Side-chain substitutions in an antibody Fv modelled against ribosomal protein S8

The site on the target, 30S ribosomal protein S8 from Halobacteriales (possibly a single domain of it), posed a problem of mixed chemistry. Its helices and loops presented acidic, basic and nonpolar side chains, so a binder had to complement charges of both signs while also fitting against hydrocarbon surface. All structures and binding outcomes described here were computed, and no affinity measurement supports them.

Target sequence: MDDQAIKNEIVYAMVRKRITGGNKKQVTTIVGMPLPSHLEGRGKALIDDLVQDGVVERYGGGHRANVRLSSLDAGVAYLRANDGEVPFGFE

Starting Fv: VH: QITLKESGPTLVKPTQTLTLTCTFSGFSPSTKFHRDSWIRQPPGKALEWLALITYEGFANNNPSLKSRLTVTKDTSKNQVVLTMTNMDPVDTATYYCARIEGISAFNYWGQGTLVTVSS VL: DIQMTQSPSSLSTSVGDRVTITCRASQGIDRILAWYQQKPGKAPKLLIYEASNLYSGVASRFSGSGSGTDFTFTISSLQPEDVATYFCQQDFDYPTTFGQGTKLEIK

The two are predicted to dock like this:
Amino acid sequence: MDDQAIKNEIVYAMVRKRITGGNKKQVTTIVGMPLPSHLEGRGKALIDDLVQDGVVERYGGGHRANVRLSSLDAGVAYLRANDGEVPFGFE
Amino acid sequence: QITLKESGPTLVKPTQTLTLTCTFSGFSPSTKFHRDSWIRQPPGKALEWLALITYEGFANNNPSLKSRLTVTKDTSKNQVVLTMTNMDPVDTATYYCARIEGISAFNYWGQGTLVTVSS
Amino acid sequence: DIQMTQSPSSLSTSVGDRVTITCRASQGIDRILAWYQQKPGKAPKLLIYEASNLYSGVASRFSGSGSGTDFTFTISSLQPEDVATYFCQQDFDYPTTFGQGTKLEIK
């Protein structure tokens, strides 16, 4: 299972659940939704890549940061550019 | 038109491990993306989703059964396999495989196989 | 987990009657709700997806509406072949969950 496939599943889940705007979730919630438990640690590390890419934004301080998509359009564009599945209804 | 068929034992003793196979055959739509699930239905009761596996091989299990379930995929045989450990009489149900493809609902279902767990 | 509650649990009515079944989600699920028909000894058959979209090959007497938490499934004129159990299903969040079903019979 390669890192791009893991990133695609994370972004897929965030688009499908409309995690953007005022809707932010903890990193642990975001990776736990789409990933099996043995990949959650790798998923957390790959959130940093998604933030650096600009498709995901990190918010808040302290020991439990929150994340969201920069926009739904950014999430969809990311999936298309990386040969990922776009959730039904978001074309 | 794609078809799905469940196969495996119909009688299992308590504590044994159940292995069920879903075999896909026929012509499928040209879409790349699909999500395949195992779903069970105890006699006279509601459907319960057990697990899914995506076209890329990501598996996601129902949290209430997470440690008991393994779902895997063999693309060379067009098969999805469910393994469920430590079977109990309450697990007696008809087990279905089902596919989501192109829409956000299970548009393809197998015929189901009744698995009875009994001493 | 998102609980799906159907009403009524059973219904007995006459050929030609309008049938209405409701489904309520324990939290908002947008429009990500499907309706299935299941006859005894058979697998479920998809009728409606995304709350209101009629699946290919399904008779036009079947329809659905709603969003958020409250959803309605309707058969405009009941036919003898519609005797079955009907289920709603949300696929908004994992685990995907099903309603307990509504058993539909003819008087």
């Amino acid at each position: 299972m390669d890192d791009q496939a893991i990133k695609n599943e994370i972004v897929y889940a965030m688009v499908r659940k409309r995690i953007t705007g005022g809707n932010k979730k903890q990193v642990t919630t975001i990776v736990g939704m789409p990933l099996p438990s043995h990949l959650e640690g790798r998923g957390k590390a790959l959130i940093d890549d998604l933030v650096q890419d600009g498709v995901v934004e990190r918010y808040g301080g302290g020991h439990r940061a929150n994340v969201r998509l920069s926009s739904l359009d950014a999430g969809v564009a990311y999936l298309r550019a990386n040969d990922g599945e776009v959730p039904f209804g978001f074309e | 038109q794609i078809t799905l068929k469940e196969s495996g034992p119909t009688l299992v003793k308590p504590t044994q491990t159940l292995t069920l196979t879903c075999t896909f055959s026929g012509f499928s739509p040209s879409t790349k993306f699909h999500r395949d699930s195992w779903i069970r239905q105890p006699p006279g009761k509601a459907l319960e989703w057990l697990a899914l596996i995506t076209y890329e091989g990501f598996a996601n299990n129902n949290p209430s059964l997470k440690s008991r379930l393994t779902v895997t995929k063999d693309t060379s045989k067009n098969q999805v396999v469910l393994t469920m450990t430590n079977m109990d009489p309450v697990d007696t149900a008809t087990y279905y495989c089902a596919r989501i493809e192109g829409i956000s609902a299970f548009n393809y279902w197998g015929q189901g196989t009744l698995v009875t767990v009994s001493s | 987990d998102i609980q799906m509650t159907q009403s009524p649990s059973s219904l007995s009515t006459s050929v030609g009657d309008r049938v209405t079944i409701t489904c309520r989600a324990s939290q908002g699920i947008d429009r990500i709700l499907a309706w299935y028909q299941q006859k005894p000894g058979k697998a479920p058959k998809l009728l409606i997806y995304e709350a209101s979209n009629l699946y290919s090959g399904v008779a036009s007497r079947f329809s659905g509406s709603g969003s958020g938490t409250d959803f309605t499934f309707t058969i405009s004129s009941l036919q003898p072949e519609d005797v079955a159990t009907y289920f709603c299903q949300q696929d908004f969040d994992y685990p995907t969950t099903f309603g307990q079903g509504t058993k539909l019979e003819i008087k």

Binder residues carry the prefix H: for the heavy chain or L: for the light chain, and residues without a prefix belong to the target. Numbering is sequential along each chain and follows no antibody scheme. Each variant was made from, and compared with, the best design up to that round, termed the parent.

Round 1. The substitution L:Ile32→Phe altered a CDR-L1 residue that only grazed target Arg16. The variant was predicted to be a better binder than the starting design and became the parent. The new ring packed against Arg16, probably because a flat aromatic face covers arginine better than a short branched chain does. Elsewhere, H:Tyr55 came to rest on Glu85, the backbone of L:Phe92 formed a hydrogen bond to Lys17, and L:Arg31 approached the similarly charged Arg18.

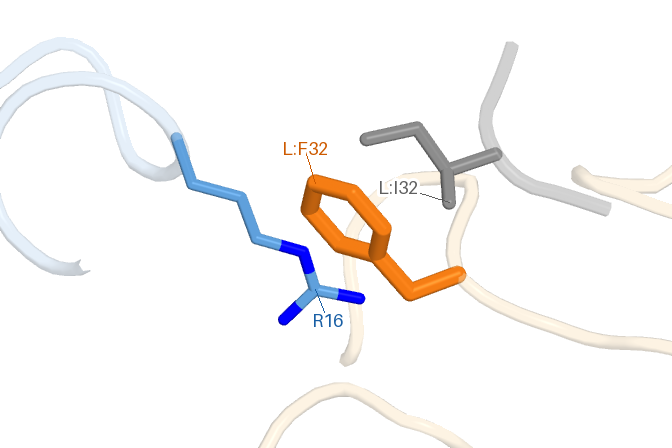
L:Ile32→Phe beside Arg16, with the old side chain in gray, the new one in orange and the target residue in blue. In every panel, a dashed line is a polar contact in that particular model; only those that persist from model to model count as bonds in the text.

Round 2. The binder was changed by L:Asp91→Met in CDR-L3, where the aspartate held Arg16 through a salt bridge and a backbone hydrogen bond. No net effect on computed binding followed, and the parent was kept. Methionine preserved the backbone bond but not the salt bridge. H:Tyr55 lost its contacts with Glu85, while H:Phe58 exchanged Leu35 for Ala5 and Ile6. The salt bridge may have contributed little, or these shifts may have offset its loss.

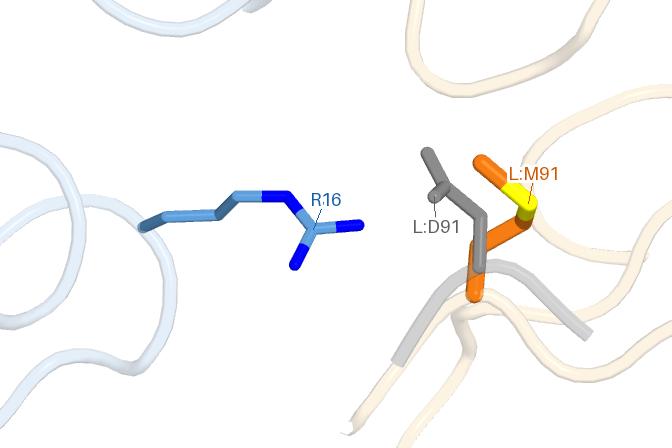
L:Asp91→Met, shown with target Arg16.

Round 3. H:Arg35→Gly replaced a CDR-H1 arginine that formed salt bridges with Glu9 and Glu85 and lay against Tyr12. The outcome was a large loss of predicted binding, and the substitution was discarded. The variant could not be placed on the target with confidence. Glycine has no side chain, so it presumably left both glutamates without their cationic partner and may also have loosened the loop.

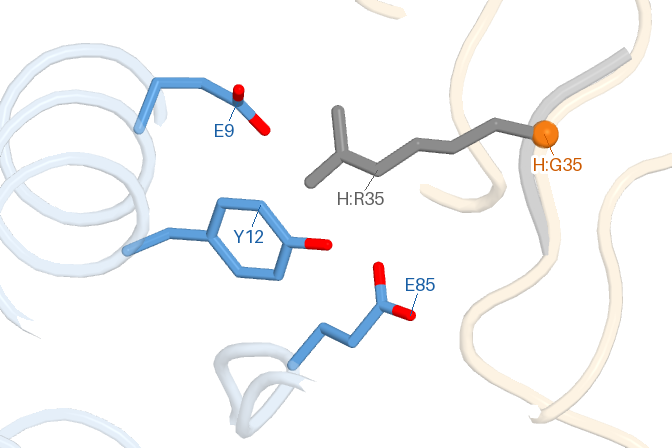
H:Arg35→Gly superimposed on the parent's pose, with target Glu9, Tyr12 and Glu85.

Round 4. H:Phe33→Arg changed the CDR-H1 ring that lay along the target loop of Asp83, Gly84 and Glu85. The variant was modelled as a far worse binder than the parent and was not retained. No reliable binding geometry emerged. Although arginine complements this loop in charge, the result suggested that the position depended on flat, nonpolar packing over the surface that Gly84 leaves open.

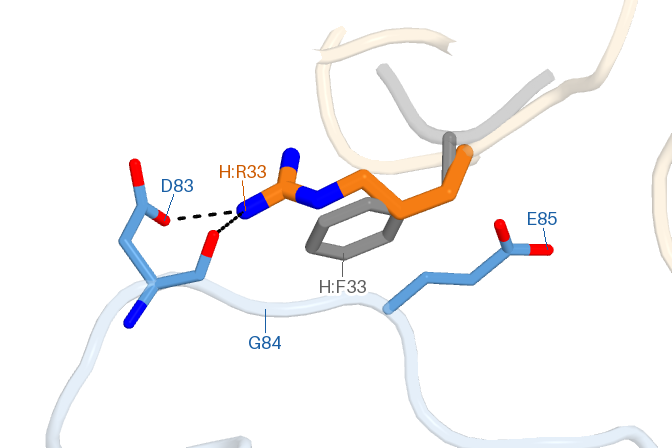
H:Phe33→Arg, shown with target Asp83, Gly84 and Glu85.

Round 5. In CDR-H3, H:Ile103→Val shortened a side chain that packed against Phe88. Predicted binding was essentially unaffected, and isoleucine stayed. Valine scarcely reached Phe88, and H:Phe58 again traded Leu35 for Ala5 and Ile6. Because L:Tyr49 and L:Glu50 also contacted Phe88, the reduced packing may have been easy to spare.

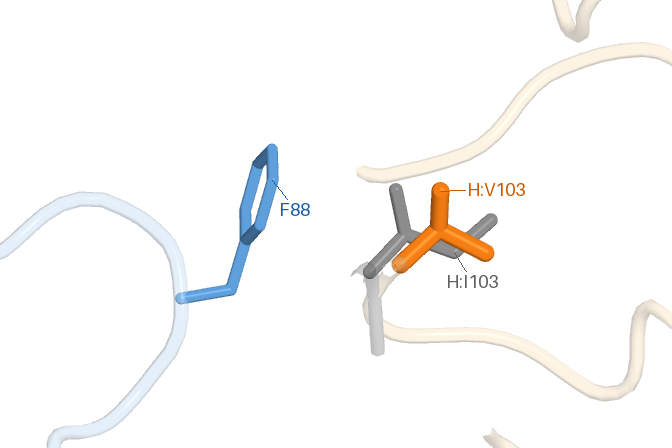
H:Ile103→Val, shown with target Phe88.

Round 6. H:Phe58→Lys replaced a CDR-H2 residue in contact with Met1, Glu9, Leu35, Pro36 and Leu39. The outcome was a large loss of computed binding, so the parent stood. The variant's position on the target was too uncertain for contacts to be assigned. Apart from Glu9 this patch was mainly nonpolar, and burying a charged amine there probably cost more than pairing with the glutamate could repay.

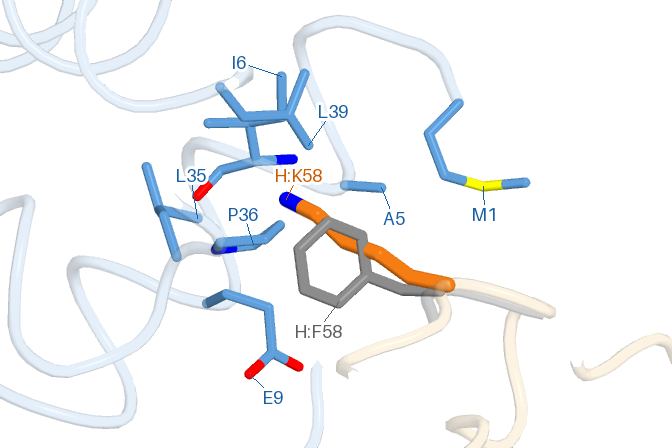
H:Phe58→Lys superimposed on the parent's pose, with target Met1, Ala5, Ile6, Glu9, Leu35, Pro36 and Leu39.

Round 7. H:Phe58→Ile exchanged the same ring, with its contacts to Met1, Glu9, Leu35, Pro36 and Leu39, for a branched aliphatic chain. The variant was predicted to be a far better binder and became the parent. Isoleucine kept Met1 and Glu9 but engaged Ala5 and Ile6 in place of the others. Its compact shape apparently fitted the face of the N-terminal helix better than the ring had, without introducing a charge.

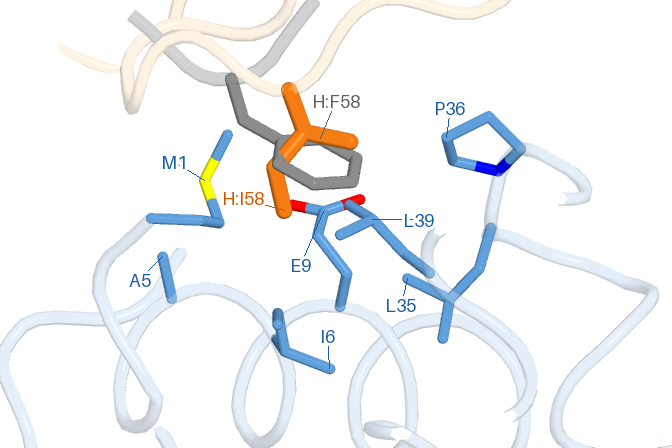
H:Phe58→Ile among target Met1, Ala5, Ile6, Glu9, Leu35, Pro36 and Leu39.

Round 8. The binder was changed by L:Asp93→Pro, at a CDR-L3 position that formed a salt bridge with Lys17. No net effect on modelled binding followed, and aspartate was retained. Proline packed against Met33, while Lys17 gained a salt bridge with L:Asp30 and contact with L:Phe32. L:Glu50 left Phe88 to pair with Arg16, L:Asp91 lost its backbone bond to Arg16, and L:Arg31 moved away from Arg18. The basic patch seemed able to change partners at little cost.

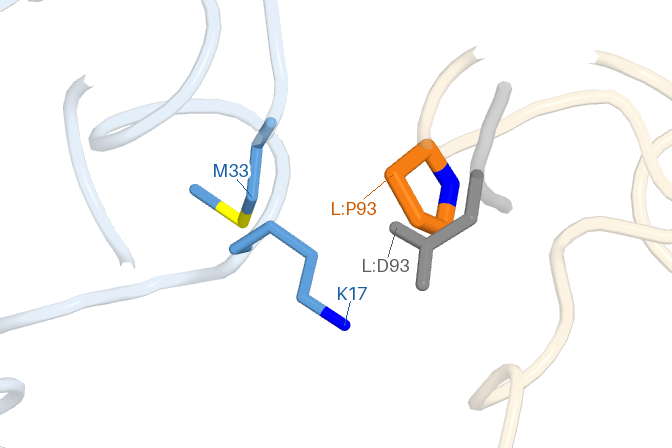
L:Asp93→Pro, shown with target Lys17 and Met33.

Round 9. L:Asn53→Tyr + L:Phe92→Asp altered a CDR-L2 residue in marginal contact with Phe88 and a CDR-L3 residue that lay against Lys17 and bonded to it through the backbone. The outcome was a gain in predicted binding, and both substitutions were carried forward. L:Tyr53 packed against Phe88, and L:Asp92 kept the backbone bond while taking over the Lys17 salt bridge from L:Asp93. L:Arg31 gained a hydrogen bond to the backbone of Arg16. Aromatic packing and charge pairing were both plausible causes, but neither substitution was tested alone.

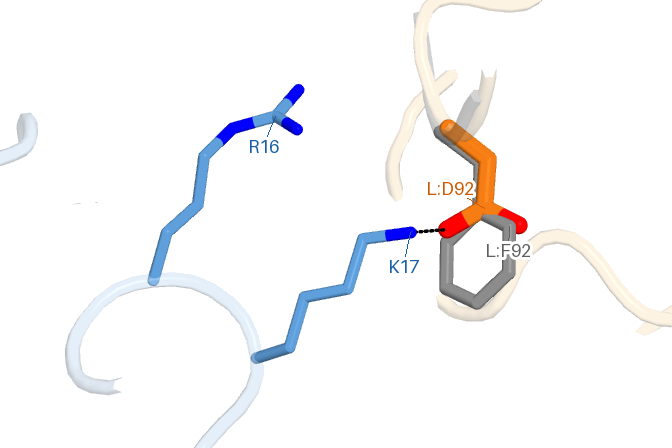
L:Phe92→Asp, shown with target Arg16 and Lys17.

Round 10. H:Asn60→Tyr enlarged a CDR-H2 residue that hydrogen-bonded to the backbone of Pro34 and touched Pro36. The variant was computed to be a worse binder than the parent and was dropped. Tyrosine kept those contacts, added packing against Pro34 and Leu35, and bonded to Glu9. H:Glu56 gained a hydrogen bond to Asn8 but lost its packing against Glu9, while H:Ile58 parted from Ile6 and L:Tyr94 from Pro34. The larger ring may have made its contacts at the expense of its neighbours' fit.

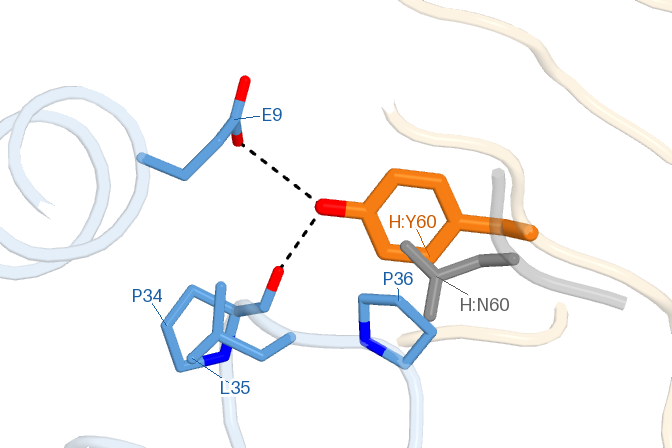
H:Asn60→Tyr, shown with target Glu9, Pro34, Leu35 and Pro36.

Round 11. The binder was changed by H:Tyr55→Leu + L:Tyr53→Lys. The first tyrosine, in CDR-H2, rested on Glu85 and hydrogen-bonded to its backbone, and the second lay against Phe88. Severe impairment of predicted binding followed, and both tyrosines were kept. Neither replacement maintained contact with the target, and H:Glu56 and H:Ile58 drew away from Glu9 and Pro36, respectively. New hydrogen bonds elsewhere, to Tyr12 and the backbones of Met33 and Gly89, evidently did not compensate. The loss of either tyrosine, or both, could have been responsible.

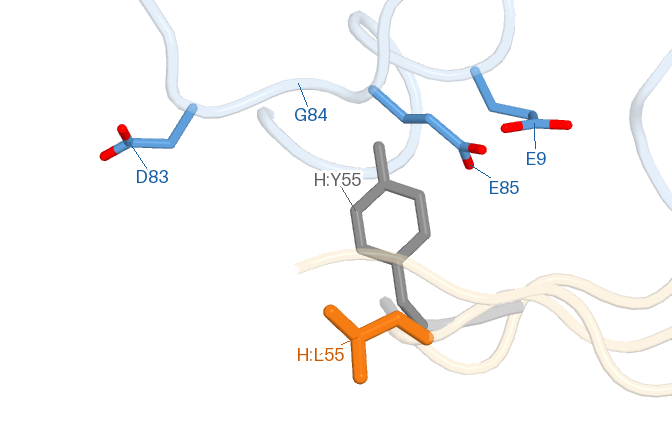
H:Tyr55→Leu, shown with target Glu9, Asp83, Gly84 and Glu85.

Round 12. H:Lys32→Glu reversed the charge of a CDR-H1 residue that formed a salt bridge with Asp83. The outcome was no real change in computed binding, and lysine remained. Glutamate found no lasting partner on the target, and L:Arg31 lost its bond to the Arg16 backbone. The original ion pair was perhaps worth little, as is common when water competes for both charges.

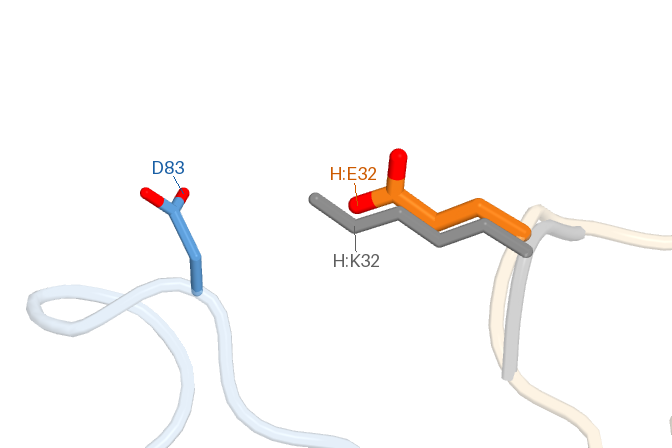
H:Lys32→Glu, shown with target Asp83.

Round 13. H:Tyr55→Ser + L:Phe32→Tyr changed the tyrosine that packed against and bonded to Glu85, together with the ring that covered Arg16 and Lys17. The variant was predicted to be a worse binder than the parent and was set aside. Serine made no persistent target contact, whereas L:Tyr32 stayed on Arg16 and bonded to its backbone but left Lys17. L:Asp30 paired with Arg18, and CDR-H2 lost packing against Ala5, Ile6 and Glu9. Removal of H:Tyr55, shared with round 11, was a likely cause, although it was never isolated.

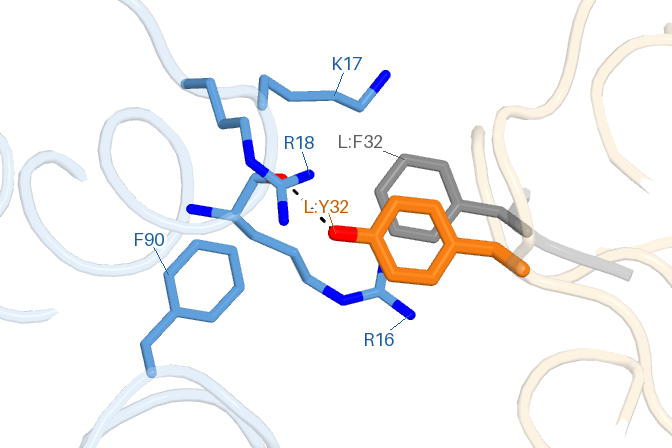
L:Phe32→Tyr, shown with target Arg16, Lys17, Arg18 and Phe90.

Round 14. The binder was changed by H:Arg35→Val + H:Ile58→Leu. The arginine bridged Glu9 and Glu85 and touched Tyr12, and the isoleucine contacted Met1, Ala5, Ile6, Glu9 and Pro36. Modelled binding was greatly impaired, and the parent was retained. No dependable arrangement of the complex was obtained. In view of round 3, losing the arginine may have been sufficient, so the effect of leucine remained unknown.

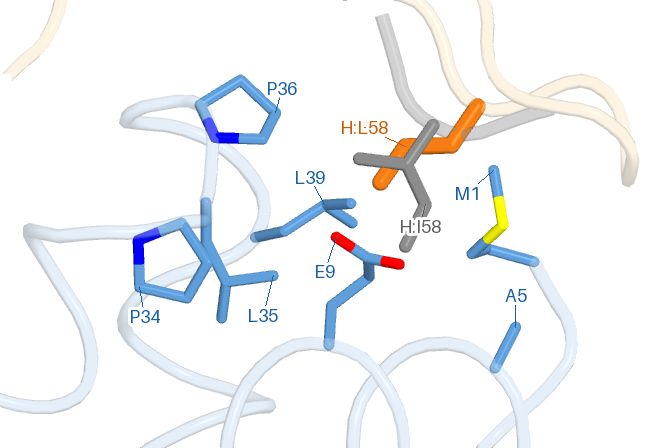
H:Ile58→Leu superimposed on the parent's pose, with target Met1, Ala5, Glu9, Pro34, Leu35, Pro36 and Leu39.

Round 15. L:Asp92→Glu lengthened the CDR-L3 residue that held Lys17 by a salt bridge and a backbone hydrogen bond. The outcome was no real change in predicted binding, and aspartate was kept. Glutamate reproduced both interactions, probably because the flexible lysine could accommodate the extra methylene group.

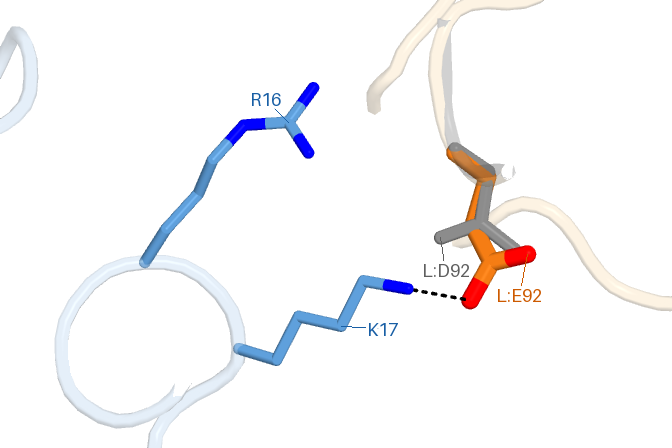
L:Asp92→Glu, shown with target Arg16 and Lys17.

Round 16. H:Ile58→Tyr + L:Asp92→Trp replaced the isoleucine lying against the N-terminal helix and Pro36, along with the aspartate paired with Lys17. The variant was computed to be a far worse binder than the parent and was discarded. H:Tyr58 bonded to the backbone of Pro34 and adopted the earlier phenylalanine's contacts, leaving Ala5 and Ile6. L:Trp92 packed against Lys17 and kept the backbone bond, while the salt bridge returned to L:Asp93. H:Glu56 lost its packing against Glu9, and L:Arg31 its bond to Arg16. Round 7 suggested that the ring at H:58 was unfavorable, but the tryptophan may also have contributed.

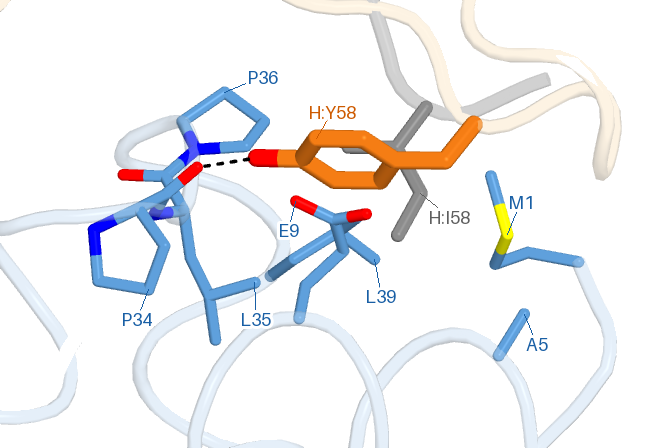
H:Ile58→Tyr, shown with target Met1, Ala5, Glu9, Pro34, Leu35, Pro36 and Leu39.

The best design overall was the round 9 variant, which carried L:Ile32→Phe + H:Phe58→Ile + L:Asn53→Tyr + L:Phe92→Asp. It was predicted to bind far better than the starting Fv, and its interface was modelled with confidence.

Final Fv: VH: QITLKESGPTLVKPTQTLTLTCTFSGFSPSTKFHRDSWIRQPPGKALEWLALITYEGIANNNPSLKSRLTVTKDTSKNQVVLTMTNMDPVDTATYYCARIEGISAFNYWGQGTLVTVSS VL: DIQMTQSPSSLSTSVGDRVTITCRASQGIDRFLAWYQQKPGKAPKLLIYEASYLYSGVASRFSGSGSGTDFTFTISSLQPEDVATYFCQQDDDYPTTFGQGTKLEIK

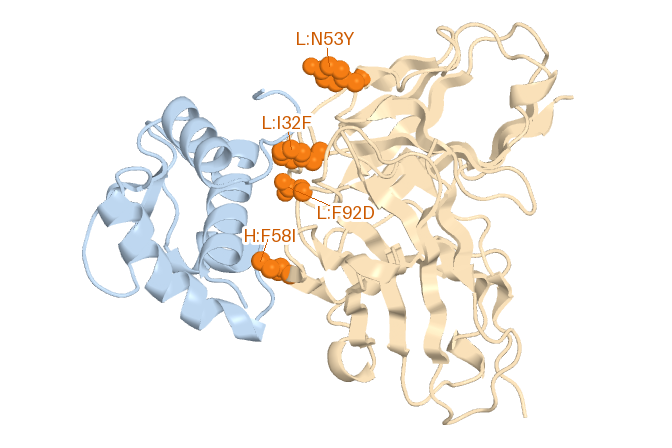
The final complex, with the target in pale blue, the binder in pale orange and the side chains that differ from the start as orange spheres.

Taken together, the predictions favored a heavy chain with arginine at H:35 to pair with Glu9 and Glu85, phenylalanine at H:33 over the Asp83–Glu85 loop, and a compact nonpolar residue, isoleucine, at H:58 against the N-terminal helix. On the light chain they favored phenylalanine at L:32 against Arg16. Support for tyrosine at H:55 beside Glu85, tyrosine at L:53 beside Phe88 and an acid at L:92 beside Lys17 came only from paired substitutions, although aspartate and glutamate served about equally at L:92.

The predictions disfavored removing H:Arg35, placing a positive charge at H:33 or H:58, and putting an aromatic ring at H:58 or H:60. They tolerated a shorter side chain at H:103 and the individual loss of the salt bridges from H:32, L:91 and L:93. Predicted binding thus appeared to depend more on the central arginine and on well-fitted nonpolar side chains than on accumulating further contacts.